Designing a minibinder against the Doc toxin

A methionine sits in a loop of Doc, the death on curing toxin from Alphaproteobacteria, just past a helix that carries two more. Their flexible, oily side chains form a patch bordered by charged residues, and this is the site our 77-residue helical minibinder faces.

The target sequence is: MNKYSYRIRPQADADLDNHAQVIAGDNLEVALRLYDRAQETYEMLCEMPHMGVLHNSPKPELVAVRYLPIKDFLRYLVFYRITDRTIDIIRVLHSRMDRDGWL

The starting binder is: MKSTLQHALEILIVGRKNDDEVVDFAKEMLKELRKVKNEEDLDKFRGILKDKAKKMLKKDNQSLREIANSVIAFANR

Predicted starting complex, target first:
């Protein structure tokens, strides 16, 4: 009844695919694990939505965006927003990326 | 409950590393959670968590209060 669900934006899916392709160049099993750990992270957010850090940005379209790392892949950050009991997964960015440029 | 909460607490330590009060709360709860081996231990842990989270709700740190509320809500399910 008080259940959150998650929804993955197309760009976040593409982000994850791109990261997995880079990793697969070195190790296919690790690349596949990235997908598993991402899903586990999304599911944890459905249980505890406010765990992510509020992203500070002057852009109005980024109001209330939060982020946290993917389980076991701490350099990959899930950016999300909480809307109407839905975890809206916006982007998955590597920590070296310019967050405001890519969001 | 144990695996999901362990995941969340570990993420807090890394993701909120600049917030000492959040990190201290997460480390303390993770230490207690790791002691849980059976249902009796889990009941004791819920009591410890509830007492600690109540104290965090009184702090001037909004992020800490928000996290404490989330953890209490999850643990009470």
């Amino acid at each position: 009844m008080n259940k959150y669900s998650y929804r993955i934006r197309p760009q976040a899916d593409a982000d994850l695919d791109n990261h997995a392709q880079v990793i697969a160049g070195d190790n296919l099993e690790v690349a596949l694990r990235l997908y598993d750990r991402a899903q586990e992270t999304y599911e944890m957010l459905c249980e505890m939505p406010h765990m992510g850090v509020l992203h500070n940005s002057p852009k109005p379209e980024l109001v209330a965006v939060r982020y946290l790392p993917i389980k076991d892949f701490l350099r990959y950050l899930v950016f999300y927003r909480i809307t109407d009991r839905t975890i809206d997964i916006i982007r998955v960015l590597h920590s070296r990326m310019d967050r405001d440029g890519w969001l | 409950m144990k695996s999901t909460l362990q995941h969340a607490l570990e993420i807090l330590i890394v993701g909120r590393k600049n917030d000492d009060e959040v990190v201290d709360f997460a480390k303390e709860m993770l230490k207690e959670l790791r002691k849980v081996k059976n249902e009796e231990d889990l009941d004791k842990f819920r009591g410890i968590l509830k007492d600690k989270a109540k104290k965090m709700l009184k702090k001037d740190n909004q992020s800490l209060r928000e996290i404490a509320n989330s953890v209490i809500a999850f643990a009470n399910r």

The loop methionine is target Met51, and its neighbours are Met44 and Met48. The binder meets them with its first and fourth helices. All structures and outcomes here are computed, and none has been confirmed by experiment.

The first design makes two substitutions in the binder's fourth helix, E66S and F74K. Glu66 forms a salt bridge with target Arg66 and touches His50, while Phe74 rests on target Glu47 and Met48. Judged against the start, the pair confers greatly diminished predicted binding. The binder cannot be placed with confidence. Losing the salt bridge or putting a charge beside methionine could each be responsible.

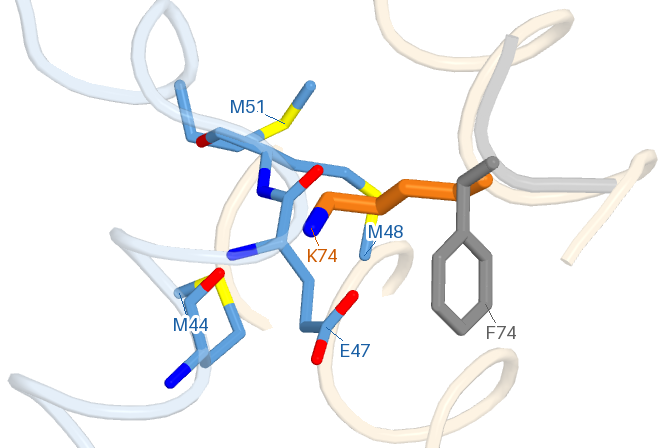
F74K laid onto the earlier design's pose, with the old side chain gray, the new one orange, and target Met44, Glu47, Met48 and Met51 blue. Dashes in these pictures mark polar contacts in a single prediction; the text goes by what most predictions agree on, which may be fewer bonds.

Returning to the start, the next design combines E66Y and R77N. Binder Glu66 pairs with target Arg66, and Arg77, at the binder's tail, pairs with target Glu47. Following these substitutions, the complex is predicted to be far less stable. No reliable pose emerges. Neither new side chain can form a salt bridge, a plausible cost, though their effects cannot be separated.

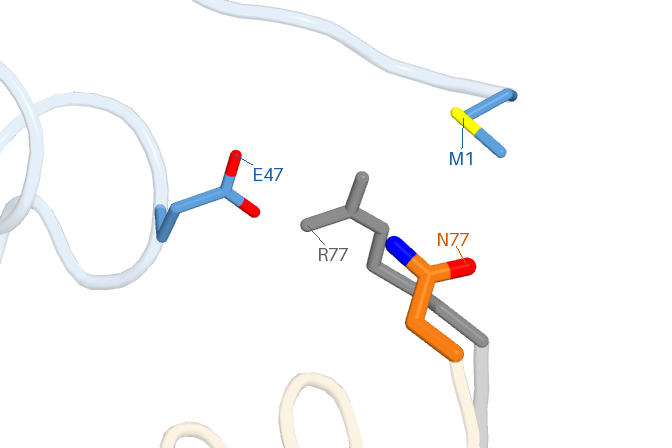
R77N with target Met1 and Glu47.

R16F and F74M change both contacting helices. Binder Arg16, in the first, hydrogen bonds to the backbone of target His50, Met51 and Gly52, touches Val53 and lies near the like charge of Arg66. Binder Phe74 covers target Glu47 and Met48. For this pair, predicted binding is lower. Phe16 lies against target Gly52 and Val53 without hydrogen bonds, and Met74 keeps only Met48. Either loss may contribute.

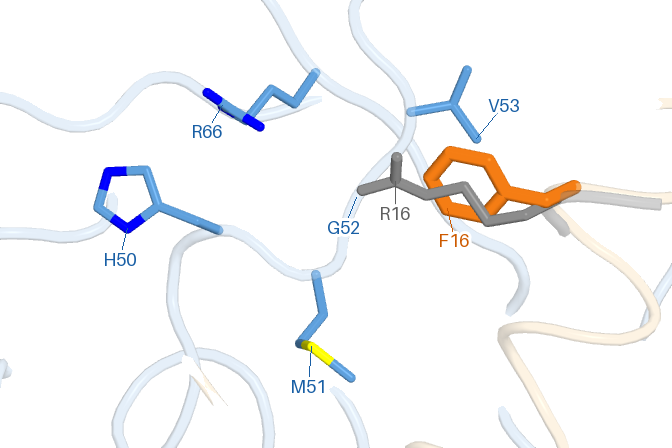
R16F with target His50, Met51, Gly52, Val53 and Arg66.

R77Q exchanges the binder's last residue, the salt bridge partner of target Glu47, for a neutral amide. The variant is predicted to perform about on par with the start, which is retained. Gln77 only grazes Glu47, so this bridge seems to add little, as is common for charge pairs at a mobile chain end.

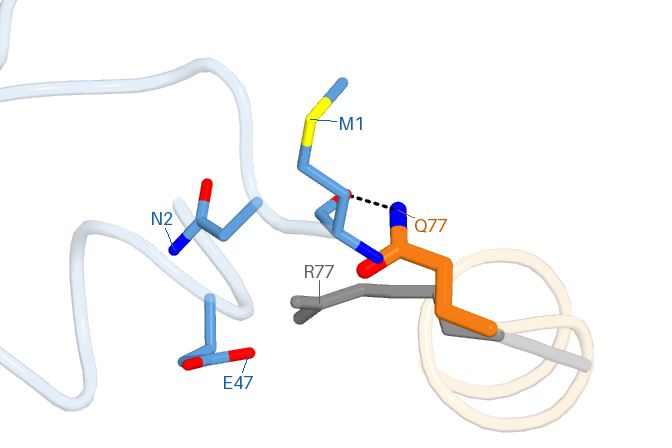
R77Q with target Met1, Asn2 and Glu47.

I67V trims a methyl group from a fourth-helix residue that brushes target Met51. Judged against the best design so far, it confers essentially no change in predicted binding and is not carried forward. Val67 makes no consistent target contact, suggesting that the original light touch is worth little.

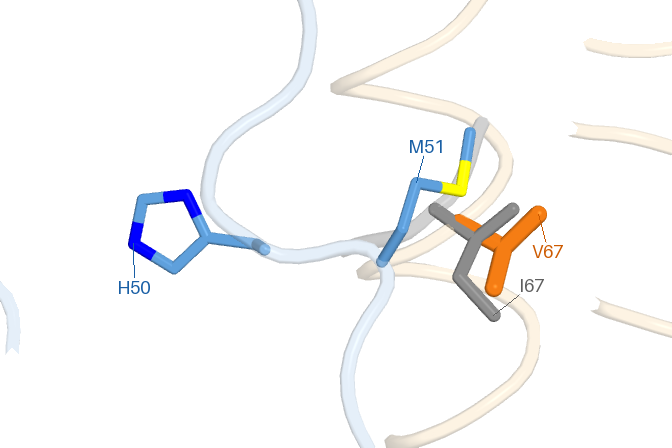
I67V with target His50 and Met51.

H7S and I11Y lie a turn apart on the binder's first helix. His7 contacts target Thr41, Met44 and Lys71, and Ile11 sits against target Leu68 and Pro69. Following the pair, the modelled complex is much less stable, with no dependable pose. Serine may be too short to reach its neighbours, tyrosine too bulky to fit, or both.

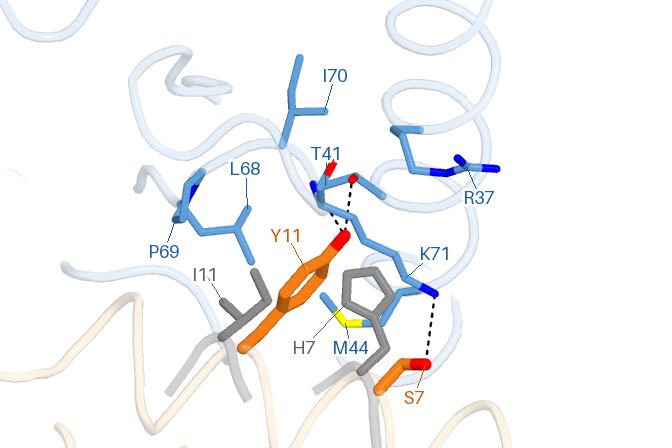
I11Y and H7S with target residues including Thr41, Met44, Leu68, Pro69 and Lys71.

F74R replaces the binder ring lying on target Glu47 and Met48 with a positive side chain. For this substitution, computed binding is far lower, and the binder's placement becomes uncertain. Although arginine could in principle pair with Glu47, the position appears to need a broad nonpolar face more than a complementary charge.

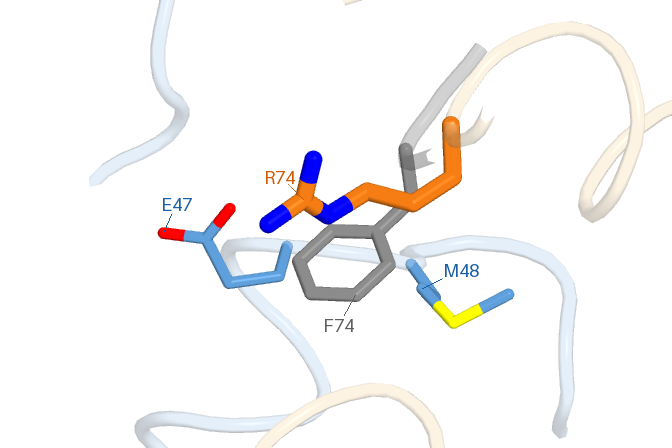
F74R with target Glu47 and Met48.

R16Y changes the binder arginine that hydrogen bonds to the target backbone from His50 to Gly52, beside Val53 and Arg66. The variant is predicted to perform better than the start and becomes the best design so far. Tyr16 hydrogen bonds to the backbone of target Met51, Gly52 and Val53 and also nestles against them. Elsewhere, binder Ile11, Val14 and Ser70 gain contact with target Met44, Pro69 and Met48, respectively, while binder Glu66 leaves His50. Tyrosine probably suits this loop because it offers both a ring and a hydroxyl, with no positive charge to repel target Arg66.

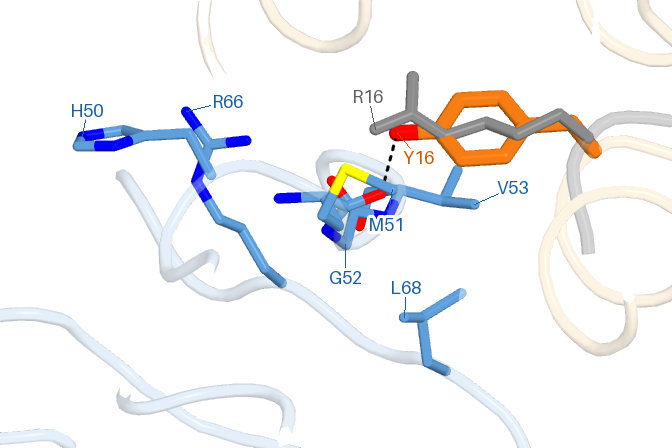
R16Y with target His50, Met51, Gly52, Val53, Arg66 and Leu68.

With Tyr16 carried forward, I11K alters a binder residue that now touches target Met44, Leu68 and Pro69. Judged against the best design so far, it confers sharply diminished predicted binding. There is no trustworthy pose to inspect, but lysine would likely have to shed water to sit among these nonpolar groups, with little in return.

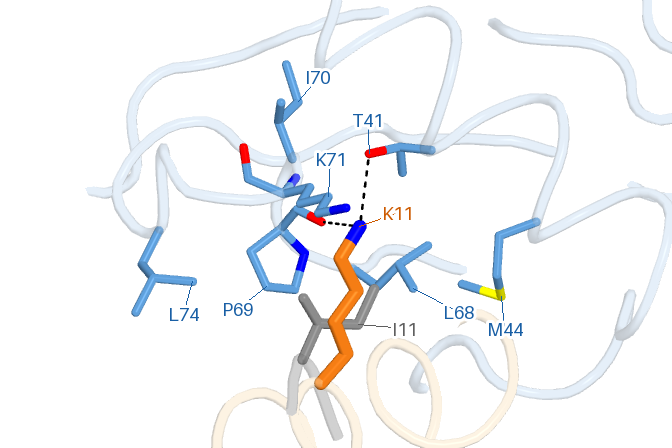
I11K with target residues including Met44, Leu68, Pro69 and Lys71.

L5A and L12E replace two leucines in the binder's first helix. Leu5 skims target Met48, and Leu12 presses against target Met51. Following these substitutions, the complex is expected to be far less stable, and its arrangement is unresolved. A carboxylate facing methionine is a likely penalty, although shortening Leu5 could also matter.

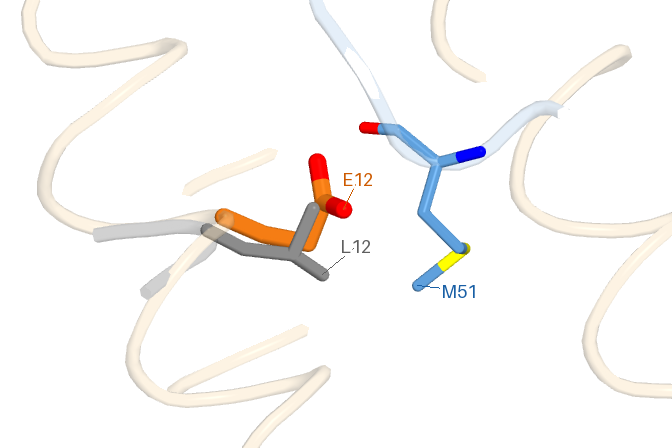
L12E with target Met51.

E66F and F74Q swap the character of two fourth-helix positions. Binder Glu66 bridges to target Arg66, and binder Phe74 lies over target Glu47 and Met48. For this pair, predicted binding is much lower. Phe66 reaches target His50 but cannot keep the salt bridge, while Gln74 scarcely meets Glu47 and Met48. The new ring contact apparently fails to make up for what is lost.

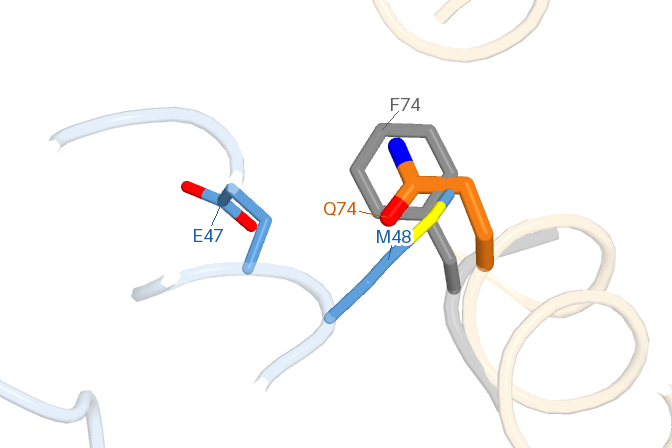
F74Q with target Glu47 and Met48.

A8M lengthens a small first-helix residue tucked against target Met44 and Met48. The variant is predicted to perform worse than the best design so far. Met8 touches target Met48 and Met51 but leaves Met44. Binder Tyr16 also loses its packing against target Gly52, as does Ser70 against Met48, which suggests that the longer side chain props the surfaces apart.

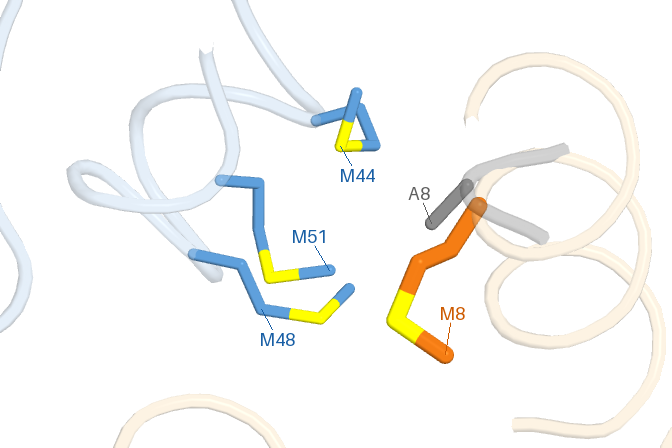
A8M with target Met44, Met48 and Met51.

The next design pairs I11V with F74Y. Binder Ile11 contacts target Met44, Leu68 and Pro69, and binder Phe74 contacts target Glu47 and Met48. Judged against the best design so far, the pair confers improved predicted binding, and both substitutions are carried forward with Tyr16. Val11 keeps only Pro69, while Tyr74 keeps the partners of the old ring. The contacts do not explain the gain, and neither substitution can be credited alone.

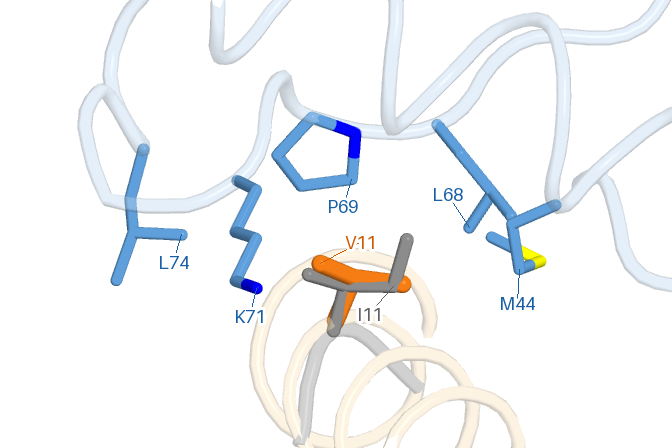
I11V with target Met44, Leu68, Pro69, Lys71 and Leu74.

On this background, A8V adds a branch to the binder alanine that meets target Met44 and Met48. Following the substitution, the modelled complex is far less stable. Val8 touches target Met44 and Met51, and the pose shifts. Binder His7 leaves target Glu40, Thr41 and Met44 for Pro69, hydrogen bonding to its backbone. Valine branches close to the helix and probably cannot bend aside as methionine can, which would explain its heavier cost.

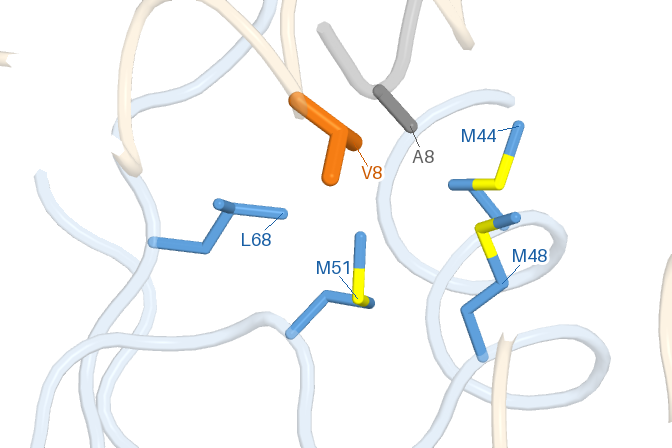
A8V with target Met44, Met48, Met51 and Leu68.

Another design combines A8V with V71I. Binder Ala8 faces target Met44 and Met48, while Val71, in the fourth helix, leans on target Met51. For this pair, computed binding is far lower than for the best design so far. Ile71 stays on Met51, Val8 meets Met44 and Met51, and the pose again shifts, drawing binder His7 off the target helix. The resemblance to A8V alone points to crowding at position 8.

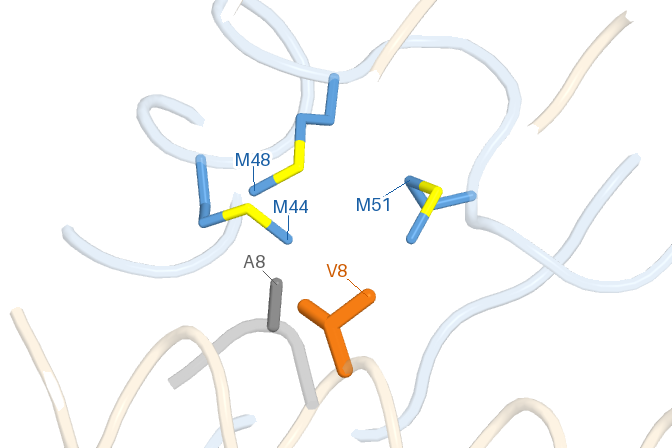
A8V with target Met44, Met48 and Met51.

H7K and V11Y both change the binder's first helix. His7 lies against target Glu40, Thr41, Met44 and Lys71, and Val11 against target Pro69. The variant is predicted to perform far worse than the best design so far, and no convincing pose is found. Lys7 could repel target Lys71, and Tyr11 could crowd Pro69, but neither is tested alone.

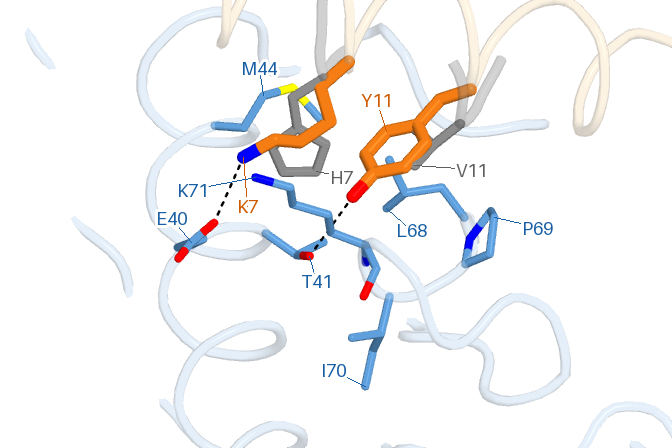
V11Y and H7K with target residues including Glu40, Thr41, Met44, Pro69 and Lys71.

V14M replaces a first-helix valine that contacts target Pro69 and Leu74. Judged against the best design so far, it confers greatly diminished predicted binding. Met14 has no lasting contact with the target. Both side chains are hydrophobic, so valine's compact shape is probably what fits here.

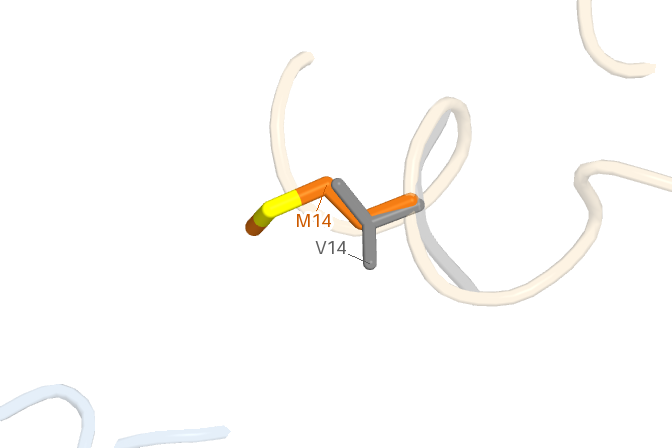
V14M with the old binder laid onto the new pose and no target residue close enough to be drawn.

H7N puts a small amide in place of the binder ring that touches target Glu40, Thr41, Met44 and Lys71. Following this substitution, the complex is predicted to be less stable. Asn7 retains only Lys71, suggesting that histidine's broader ring is what reaches across to the target helix.

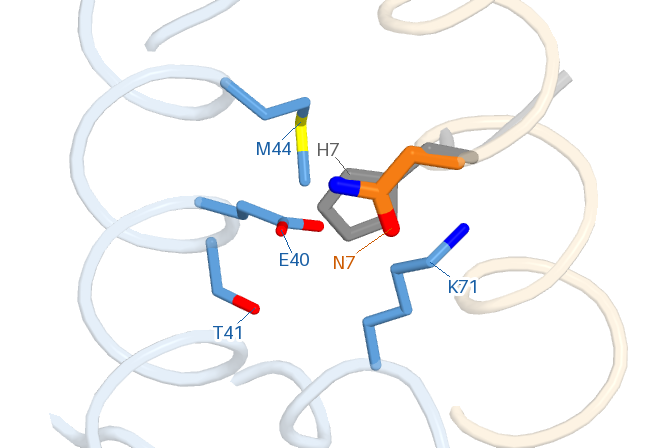
H7N with target Glu40, Thr41, Met44 and Lys71.

The best design overall carries I11V, R16Y and F74Y. It is predicted to bind far better than the start, and its interface is modelled with confidence.

Its sequence is: MKSTLQHALEVLIVGYKNDDEVVDFAKEMLKELRKVKNEEDLDKFRGILKDKAKKMLKKDNQSLREIANSVIAYANR

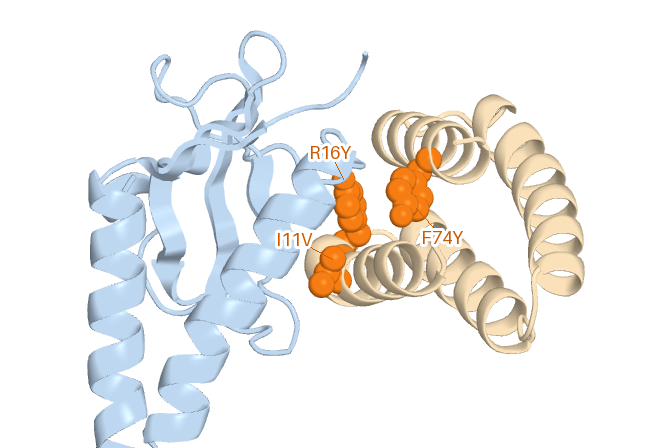
The whole final complex, with the target pale blue, the binder pale orange and the side chains changed by I11V, R16Y and F74Y as orange spheres.

The predictions favor a binder that covers the target's methionines with closely fitting, uncharged side chains. On the first helix, that means a small alanine at position 8 against target Met44 and Met48, and compact nonpolar residues at 11 and 14 against target Pro69. Histidine at binder position 7 spans from the target helix to Lys71. Tyrosine at 16, the only gain traced to a single substitution, supplies both packing and hydrogen bonds to the target loop from Met51 to Val53. Binder Leu12, Ile67, Ser70 and Val71 complete the cover around target Met51.

On the fourth helix, the predictions favor an aromatic ring at 74 over target Glu47 and Met48. Keeping binder Glu66 opposite target Arg66 is prudent, though it is never changed alone, whereas the salt bridge from binder Arg77 appears dispensable. The changes to avoid in the binder are extra bulk at 8 or 14, a smaller side chain at 7, and positive charge at 11 or 74. A large ring at 11 and a negative charge at 12 also look unfavorable, although that evidence comes only from paired substitutions.